# An Antibody Interface with Ribosomal Protein bL21

## The starting interface

The starting design is an antibody Fv that sits across the β-strands of its target, bL21, a protein of the bacterial large ribosomal subunit. All structures and effects described here come from computation, and none has been measured by experiment.

Target sequence: MYAIVETGGMQFKVFPRHIIRVPKLDVEEGKRINLEKVLLLQDGKKTLIGSPEVKGAKVIAEVLSHGKEGKVVVFKMKKRKNYRRKRGHRQSYTDLLIKEVLGPKKT

Starting design: VH: QVQLVESGPEMRKPGESLKISCKTSGYNFDDFWIAWVRQLPGKGLQWMGIIYAREDFIRYHPSVQGHVTMSTDSSLTTAYLQWSSLKASDTGIYYCARDGDDDSDHDGFGSWGQGTLVTVSS VL: DIQLTQSPDSLAVSLGERATINCKSSQSLLNSDSGKNDLAWYQHKSGQPPKLLFFWGSKRASGVSDRFSGSGSGTDFTLTIDNLQAEDVALYYCQHVFVLPYNFGQGTKLEIK

Predicted complex (target, then binder):
């Protein structure tokens, strides 16, 4: 079973026991969260496709850690000028352990 | 038939290094977590940490962080536990375990190695 | 970190009688959305590796006698062994698998009275 979730304006394919790195969430390490923006859910037999979300589906995760991605310094030298792509901004991230992928409950 | 076979008993002196192994078979090594669990003399079971080769992820229990190192070799389907400098207080039985069981996908430990006795004395 | 406290630390029970072991968690282990409790029970006999008895609090693992039962939810869990047999002499542990680290309880020693 897997799902496609949206968080931080990005989409992620998630499976139980997997770790995904998402844009930083304001949640303490060691806490559980729900990812409720489920765009697609595959249960091995059928695919549920959201319009735009699969209502009632959710993904339960544990917040493992937070951090910032390392700077990427790419030197591009041009004939007449020293063009250097030095950027001081780093993307903050959260590592999530996917615990459960839950489909909609039947009534 | 899921199997976890640990390396044999070890005797060492304090300050010596040691690496013990947990050879797995009967399942896809990268799909499951391997935990290390120890029992020191007169104590209960202690979860030491867990490793997941697929994501190159390790988490140690705070009580052993910095004292042991966990690693895997997916080509050999083997997990390792090692010490750079053993202490007499490391004497005990060390188990590897895989999460889940054959019937369901849960986070409990359904498959275990036979245990490795580690004895550290002068 | 979540701590588990078992009670009693040891007990002696006559053959054929009922043994009851309790486990209390410092935090709820219930996933309210799924209804599953992230608690497992293990039997550890001398000279053998631990054996999984229950997961999700009350779900029996494969090959476990129906004389054993797991119950409870949230913070309070119980392992019950009916019609106690000599082969049930062991140490018994609860373990949570809610959030890392996955700590065990301190263990309960079960003996024949």

Residues are numbered sequentially along each chain, without an antibody numbering scheme, and binder residues are marked heavy or light. Heavy W33 and F57 cover a hydrophobic patch formed by target I19, L64 and L97, while heavy Y52 and R54 rest against target H18. Aspartates in CDR-H3 pair with target R17 and K99. On the light chain, CDR-L3 makes backbone hydrogen bonds to target R32, E62 and K99, and CDR-L1 meets a largely polar surface that includes target R32, K58 and E100.

Each mutant is made from the best design so far, called the parent, and is compared with it.

## The light-chain loops

Light L100Y replaces a CDR-L3 leucine whose backbone hydrogen-bonds to target E62. Following this substitution, the target is predicted to be bound far worse than by the parent. The mutant cannot be placed reliably on the target, so no contacts are available to explain the result. One possibility is that the larger ring displaces a loop whose backbone must lie close to the target.

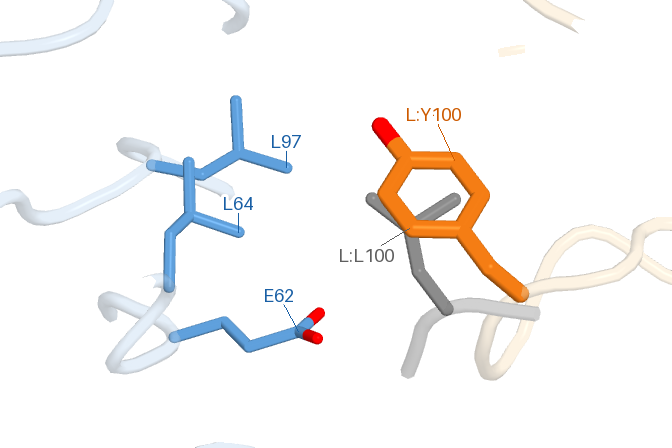
Light L100Y is shown near target E62, L64 and L97, with the old side chain in gray, the new one in orange and target residues in blue. In every panel, a dashed line is a polar contact in that particular model; only those that persist from model to model count as bonds in the text.

Light N31D puts a carboxylate in place of the CDR-L1 amide that hydrogen-bonds to target R32. According to the prediction, it makes the binder far worse at holding the target. Again, no dependable bound structure emerges. An aspartate might seem a natural partner for arginine, but target E100 is also nearby and the loop already carries light D33 and D38, so further negative charge may be repelled.

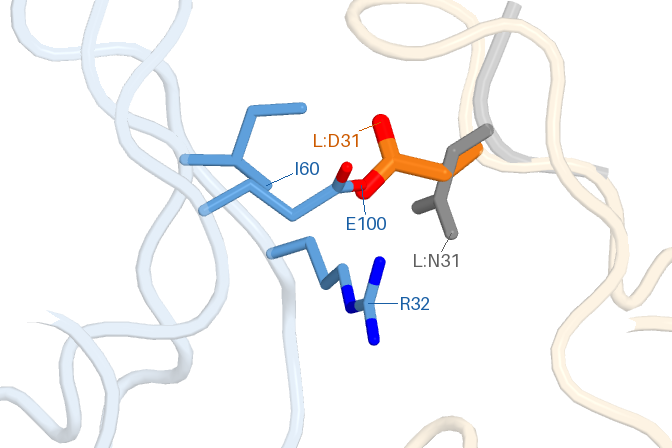
Light N31D is laid onto the pose of the earlier design, beside target R32, I60 and E100.

## The surfaces around target I19 and R32

Heavy W33F reduces the size of the CDR-H1 ring that lies against target I19 and L97. In the model, this form of the binder grips the target far less tightly. Its position on the target is too uncertain for contacts to be assigned, although phenylalanine plausibly covers less of the hydrophobic patch. The starting design remains the parent.

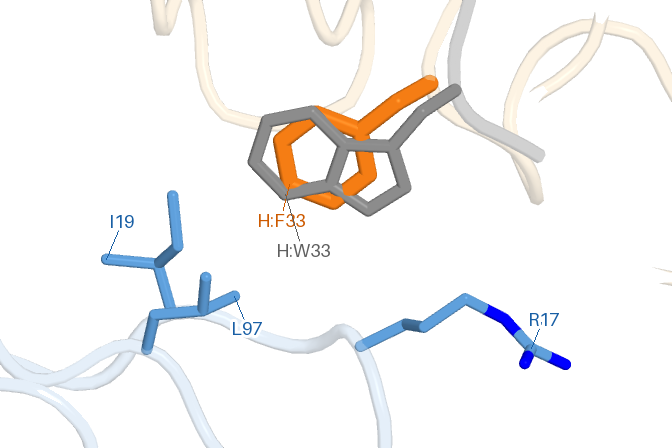
Heavy W33F is shown with target R17, I19 and L97.

Heavy E55Q removes the charge from a CDR-H2 side chain that rests on target I19. Carrying it, the binder is predicted to bind better than the parent. The glutamine keeps that packing and adds a hydrogen bond to the backbone of target I19, while heavy D105 gains contact with target P16 and a backbone hydrogen bond to target R17. An amide can donate a hydrogen bond and is easier than a carboxylate to bury beside a hydrophobic residue, which probably accounts for the gain. This mutant becomes the parent.

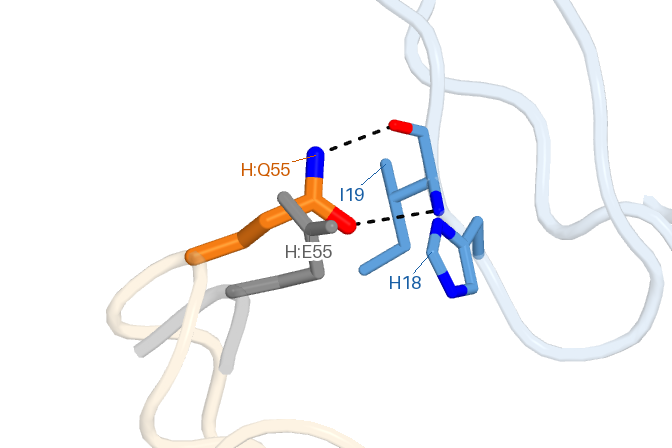
Heavy E55Q is shown beside target H18 and I19.

Light F98W enlarges a CDR-L3 aromatic residue that lies against target R32 and hydrogen-bonds to it through the backbone. In terms of predicted binding, it is an improvement over the parent. Tryptophan makes the same kinds of contact, and heavy D105 loses its backbone bond to target R17, so the contacts do not explain the gain. The broader, more electron-rich indole may simply be a better surface for arginine. The substitution is carried forward alongside heavy E55Q.

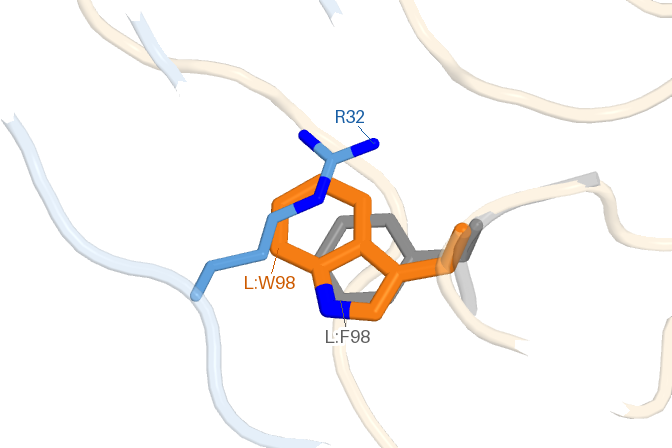
Light F98W is shown next to target R32.

Heavy W33F is now made in this parent, where the tryptophan touches target R17, I19 and L97 and hydrogen-bonds to the backbone of that arginine. The computed result is likely a poorer binder than the parent. Phenylalanine retains only the contact with target L97, although heavy D99 gains packing and a salt bridge with target R17. These apparently do not make up for a smaller ring that lacks the indole NH, and the tryptophan stays.

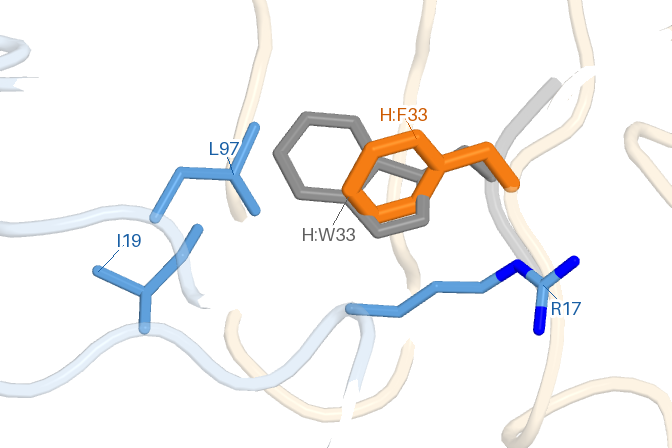
Target R17, I19 and L97 are drawn around heavy W33F.

## The charged surface at target R17, K99 and E100

Heavy D105K reverses the charge of a CDR-H3 residue that, in the current parent, rests against target P16. Following the substitution, the target is expected to be bound about as well as by the parent. The lysine lies near the like charge of target R17, but may be flexible and exposed enough to soften the repulsion. The parent is unchanged.

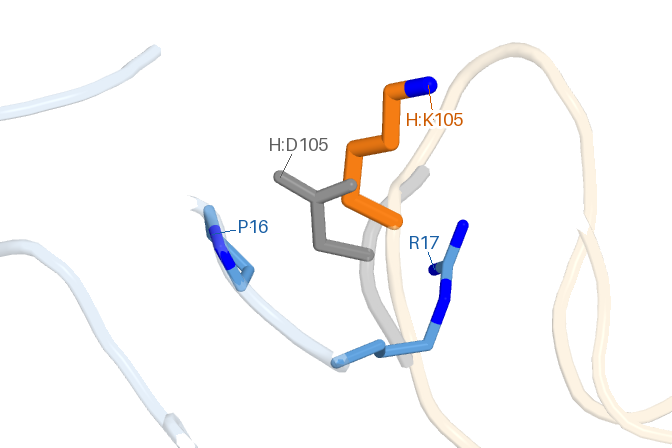
Heavy D105K is shown with target P16 and R17.

Heavy F57T/D107Y changes both the phenylalanine covering target I19 and L64 and the aspartate that forms a salt bridge with target K99. According to the prediction, the pair makes the binder worse at holding the target. The threonine reaches only target I19, and heavy R59 loses its hydrogen bond to the backbone of target L64. The tyrosine lies against target R17 and K99 and hydrogen-bonds to the backbone of target I98 and K99, while heavy F32 comes to touch target R17. The lost salt bridge and hydrophobic cover may outweigh these additions, but neither substitution can be blamed alone, and neither is kept.

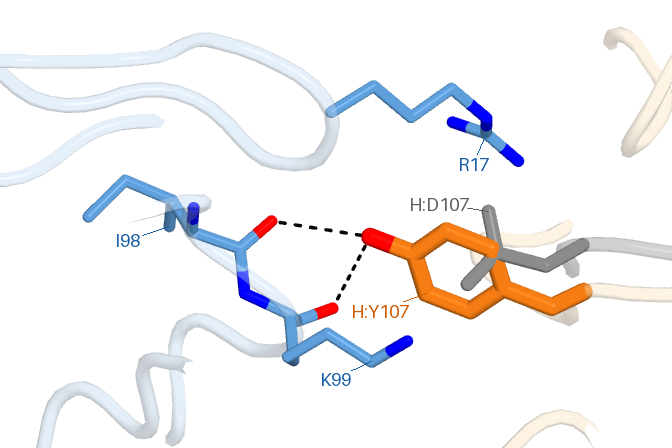
Heavy D107Y is shown with target R17, I98 and K99.

Light S34F replaces a CDR-L1 serine that hydrogen-bonds to target E100 and touches target L102. This form of the binder is modelled to grip the target far less tightly. The ring contacts both residues but cannot supply the hydrogen bond. Light N31, which in this parent also bonds to target E100, loses that interaction, while heavy F32 gains contact with target R17. The likely cost is that a carboxylate is stripped of polar partners and placed against a nonpolar ring.

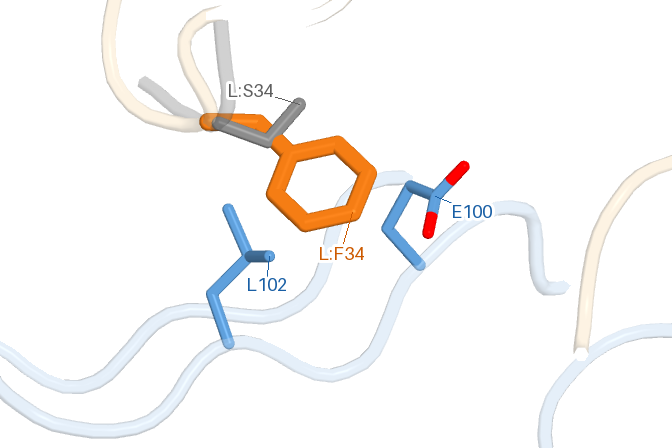
Light S34F is shown beside target E100 and L102.

Heavy D107E/light N31S lengthens the acid paired with target K99 and shortens the side chain bonded to target E100. Carrying both substitutions, the binder is predicted to bind better than the parent. The glutamate preserves the salt bridge and also lies against target R17, and the serine preserves the hydrogen bond. In addition, heavy D99 gains a backbone hydrogen bond to target R17, and light D33 meets target I60. Longer reach in one loop or less bulk in the other may allow a closer fit, though the contributions cannot be separated. Both substitutions pass into the new parent.

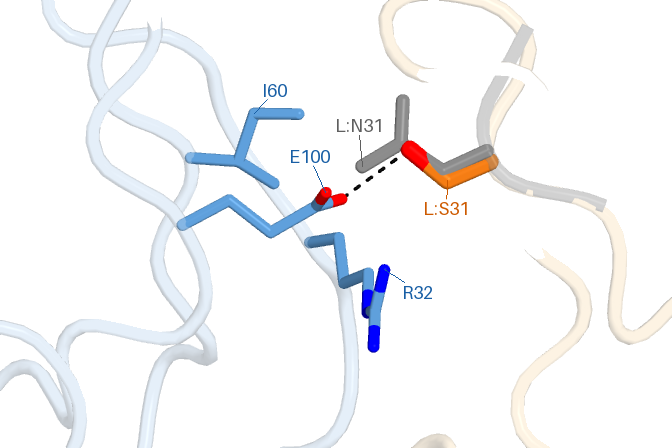
Light N31S is shown with target R32, I60 and E100.

Light D38S removes the CDR-L1 carboxylate that forms a salt bridge with target R32. This form is computed to grip the target about as tightly as the parent. The serine hydrogen-bonds to the same arginine, while heavy D105 leaves target P16 and heavy E107 loses its salt bridge with target K99. A neutral polar partner therefore seems sufficient here, but it offers no advantage and is not adopted.

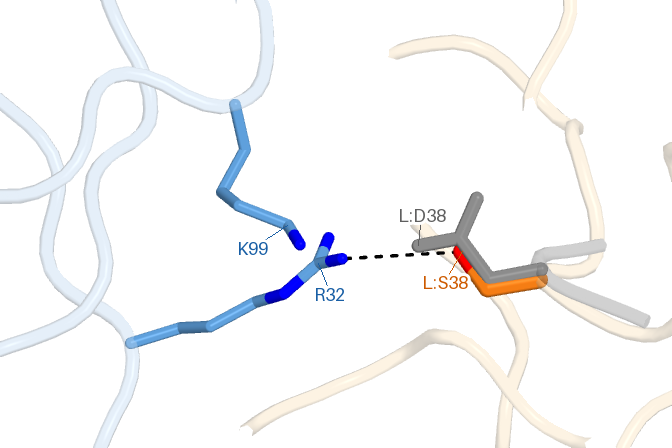
Light D38S is shown with target R32 and K99.

## The hydrophobic patch and the CDR-L1 flank

Heavy W33F/H106R alters the tryptophan that covers target I19 and L97 and bonds to the backbone of target R17, together with a CDR-H3 histidine that only grazes that arginine. The prediction points to a far poorer binder than the parent. Phenylalanine keeps only target L97. The new arginine lies along target K99 and E100 and forms a salt bridge with the latter, but also approaches the positive charge of target R32.

The surrounding contacts shift as well. Heavy D31, D102 and S104 gain backbone hydrogen bonds to target R17 as heavy D99 loses its own, heavy Y52 loses a hydrogen bond to target H18, and heavy D105 leaves target P16. Repulsion and loop rearrangement may compound the loss of the indole, although heavy H106R is not examined alone.

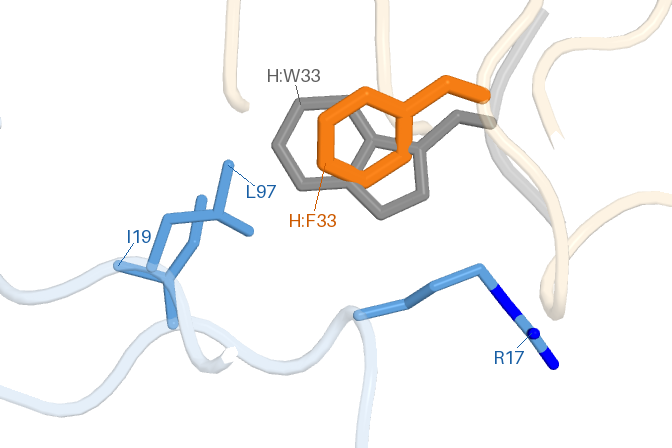
The W33F substitution of heavy W33F/H106R is shown with target R17, I19 and L97.

Heavy W33F by itself, in the same parent, replaces the tryptophan at target R17, I19 and L97 while leaving the histidine in place. Following this substitution, the target is predicted to be bound worse than by the parent. The ring again touches only target L97, heavy Y52 no longer packs against target H18, and heavy D99 loses its backbone bond to target R17. The indole thus appears to matter in each background examined. Because the loss is milder than in the double mutant, heavy H106R probably adds a penalty there.

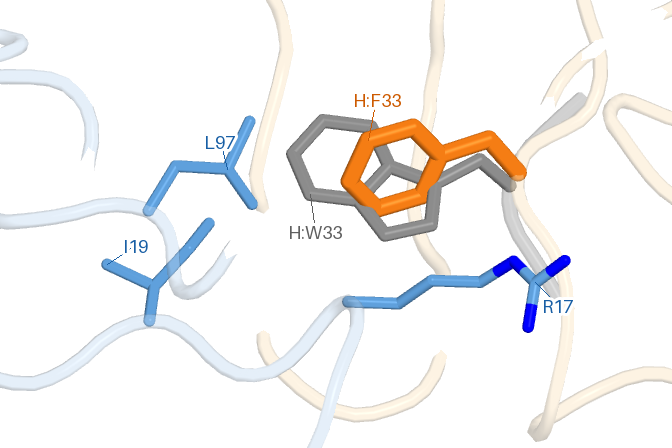
The single substitution heavy W33F is shown near target R17, I19 and L97.

Light S34V puts a small branched hydrocarbon in place of the serine that bonds to target E100 and touches target L102. According to the prediction, it makes the binder worse at holding the target. Valine maintains contact with target L102 but gives up the hydrogen bond, and light D33 parts from target I60. Since valine is only modestly larger than serine, the missing hydroxyl is a likely cause.

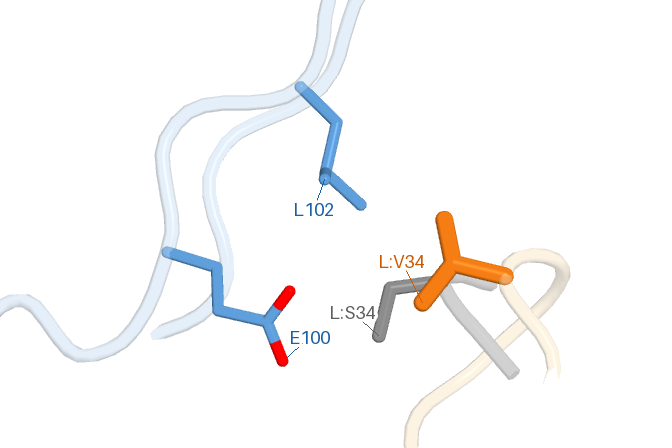
Light S34V is shown with target E100 and L102.

Heavy R59K exchanges the CDR-H2 arginine that hydrogen-bonds to the backbone of target L64 for a shorter basic residue. The lysine form is expected to grip the target about as tightly as the parent. It makes no persistent contact with the target, which suggests that the arginine's hydrogen bond contributes little. The parent is retained.

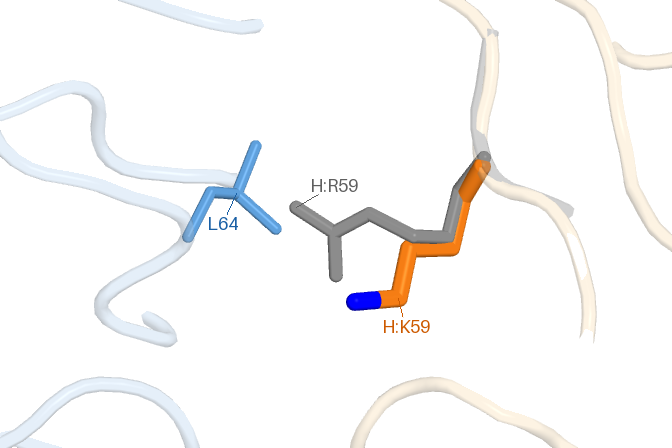
Heavy R59K is shown near target L64.

Light S34I introduces a longer branched side chain where serine contacts target E100 and L102. In terms of modelled binding, it is a step backward from the parent. Isoleucine finds no stable contact with the target, light D33 loses target I60, and light D38 comes close to the like charge of target E100. As with phenylalanine and valine, added bulk without a hydroxyl appears to unsettle this polar region.

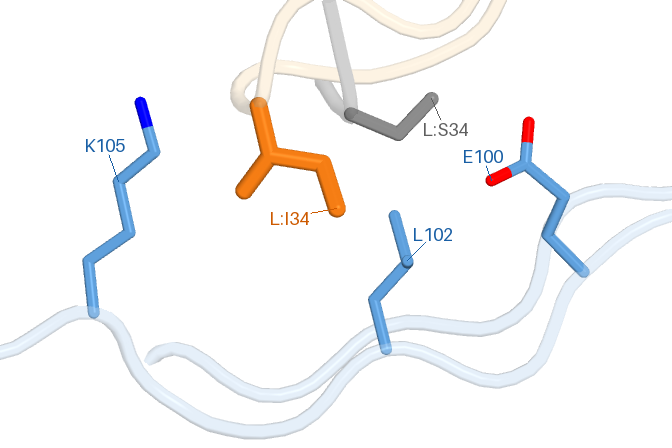
Light S34I is shown with target E100, L102 and K105.

## The interface as a whole

The best design carries heavy E55Q/D107E and light N31S/F98W. It is predicted to bind far better than the starting design, and its interface is modelled with confidence.

Final design: VH: QVQLVESGPEMRKPGESLKISCKTSGYNFDDFWIAWVRQLPGKGLQWMGIIYARQDFIRYHPSVQGHVTMSTDSSLTTAYLQWSSLKASDTGIYYCARDGDDDSDHEGFGSWGQGTLVTVSS VL: DIQLTQSPDSLAVSLGERATINCKSSQSLLSSDSGKNDLAWYQHKSGQPPKLLFFWGSKRASGVSDRFSGSGSGTDFTLTIDNLQAEDVALYYCQHVWVLPYNFGQGTKLEIK

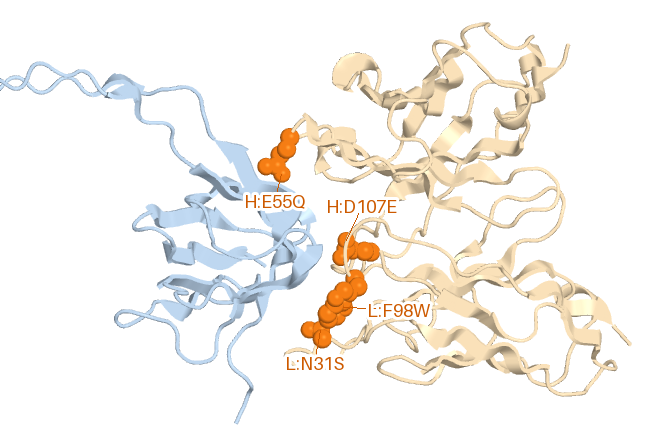
The final complex is shown with the target in pale blue, the binder in pale orange and the side chains that differ from the start as orange spheres.

Over the hydrophobic patch, the predictions favor tryptophan at heavy 33, which covers target I19 and L97 while bonding to the backbone of target R17, and a neutral amide at heavy 55. Against target R32 they favor tryptophan at light 98, and beside target E100 a small hydrogen-bond donor, serine, at light 34. They also support phenylalanine at heavy 57, serine at light 31 and glutamate at heavy 107 opposite target K99, although that evidence comes from paired substitutions. Heavy 59, heavy 105 and light 38 each tolerate the one alternative examined.

The changes to avoid are a smaller ring at heavy 33, hydrophobic residues at light 34, aspartate at light 31, tyrosine in place of leucine at light 100 and probably arginine at heavy 106. Overall, the predictions favor conservative substitutions that refine the fit while leaving the target's charged groups and exposed backbone with polar partners.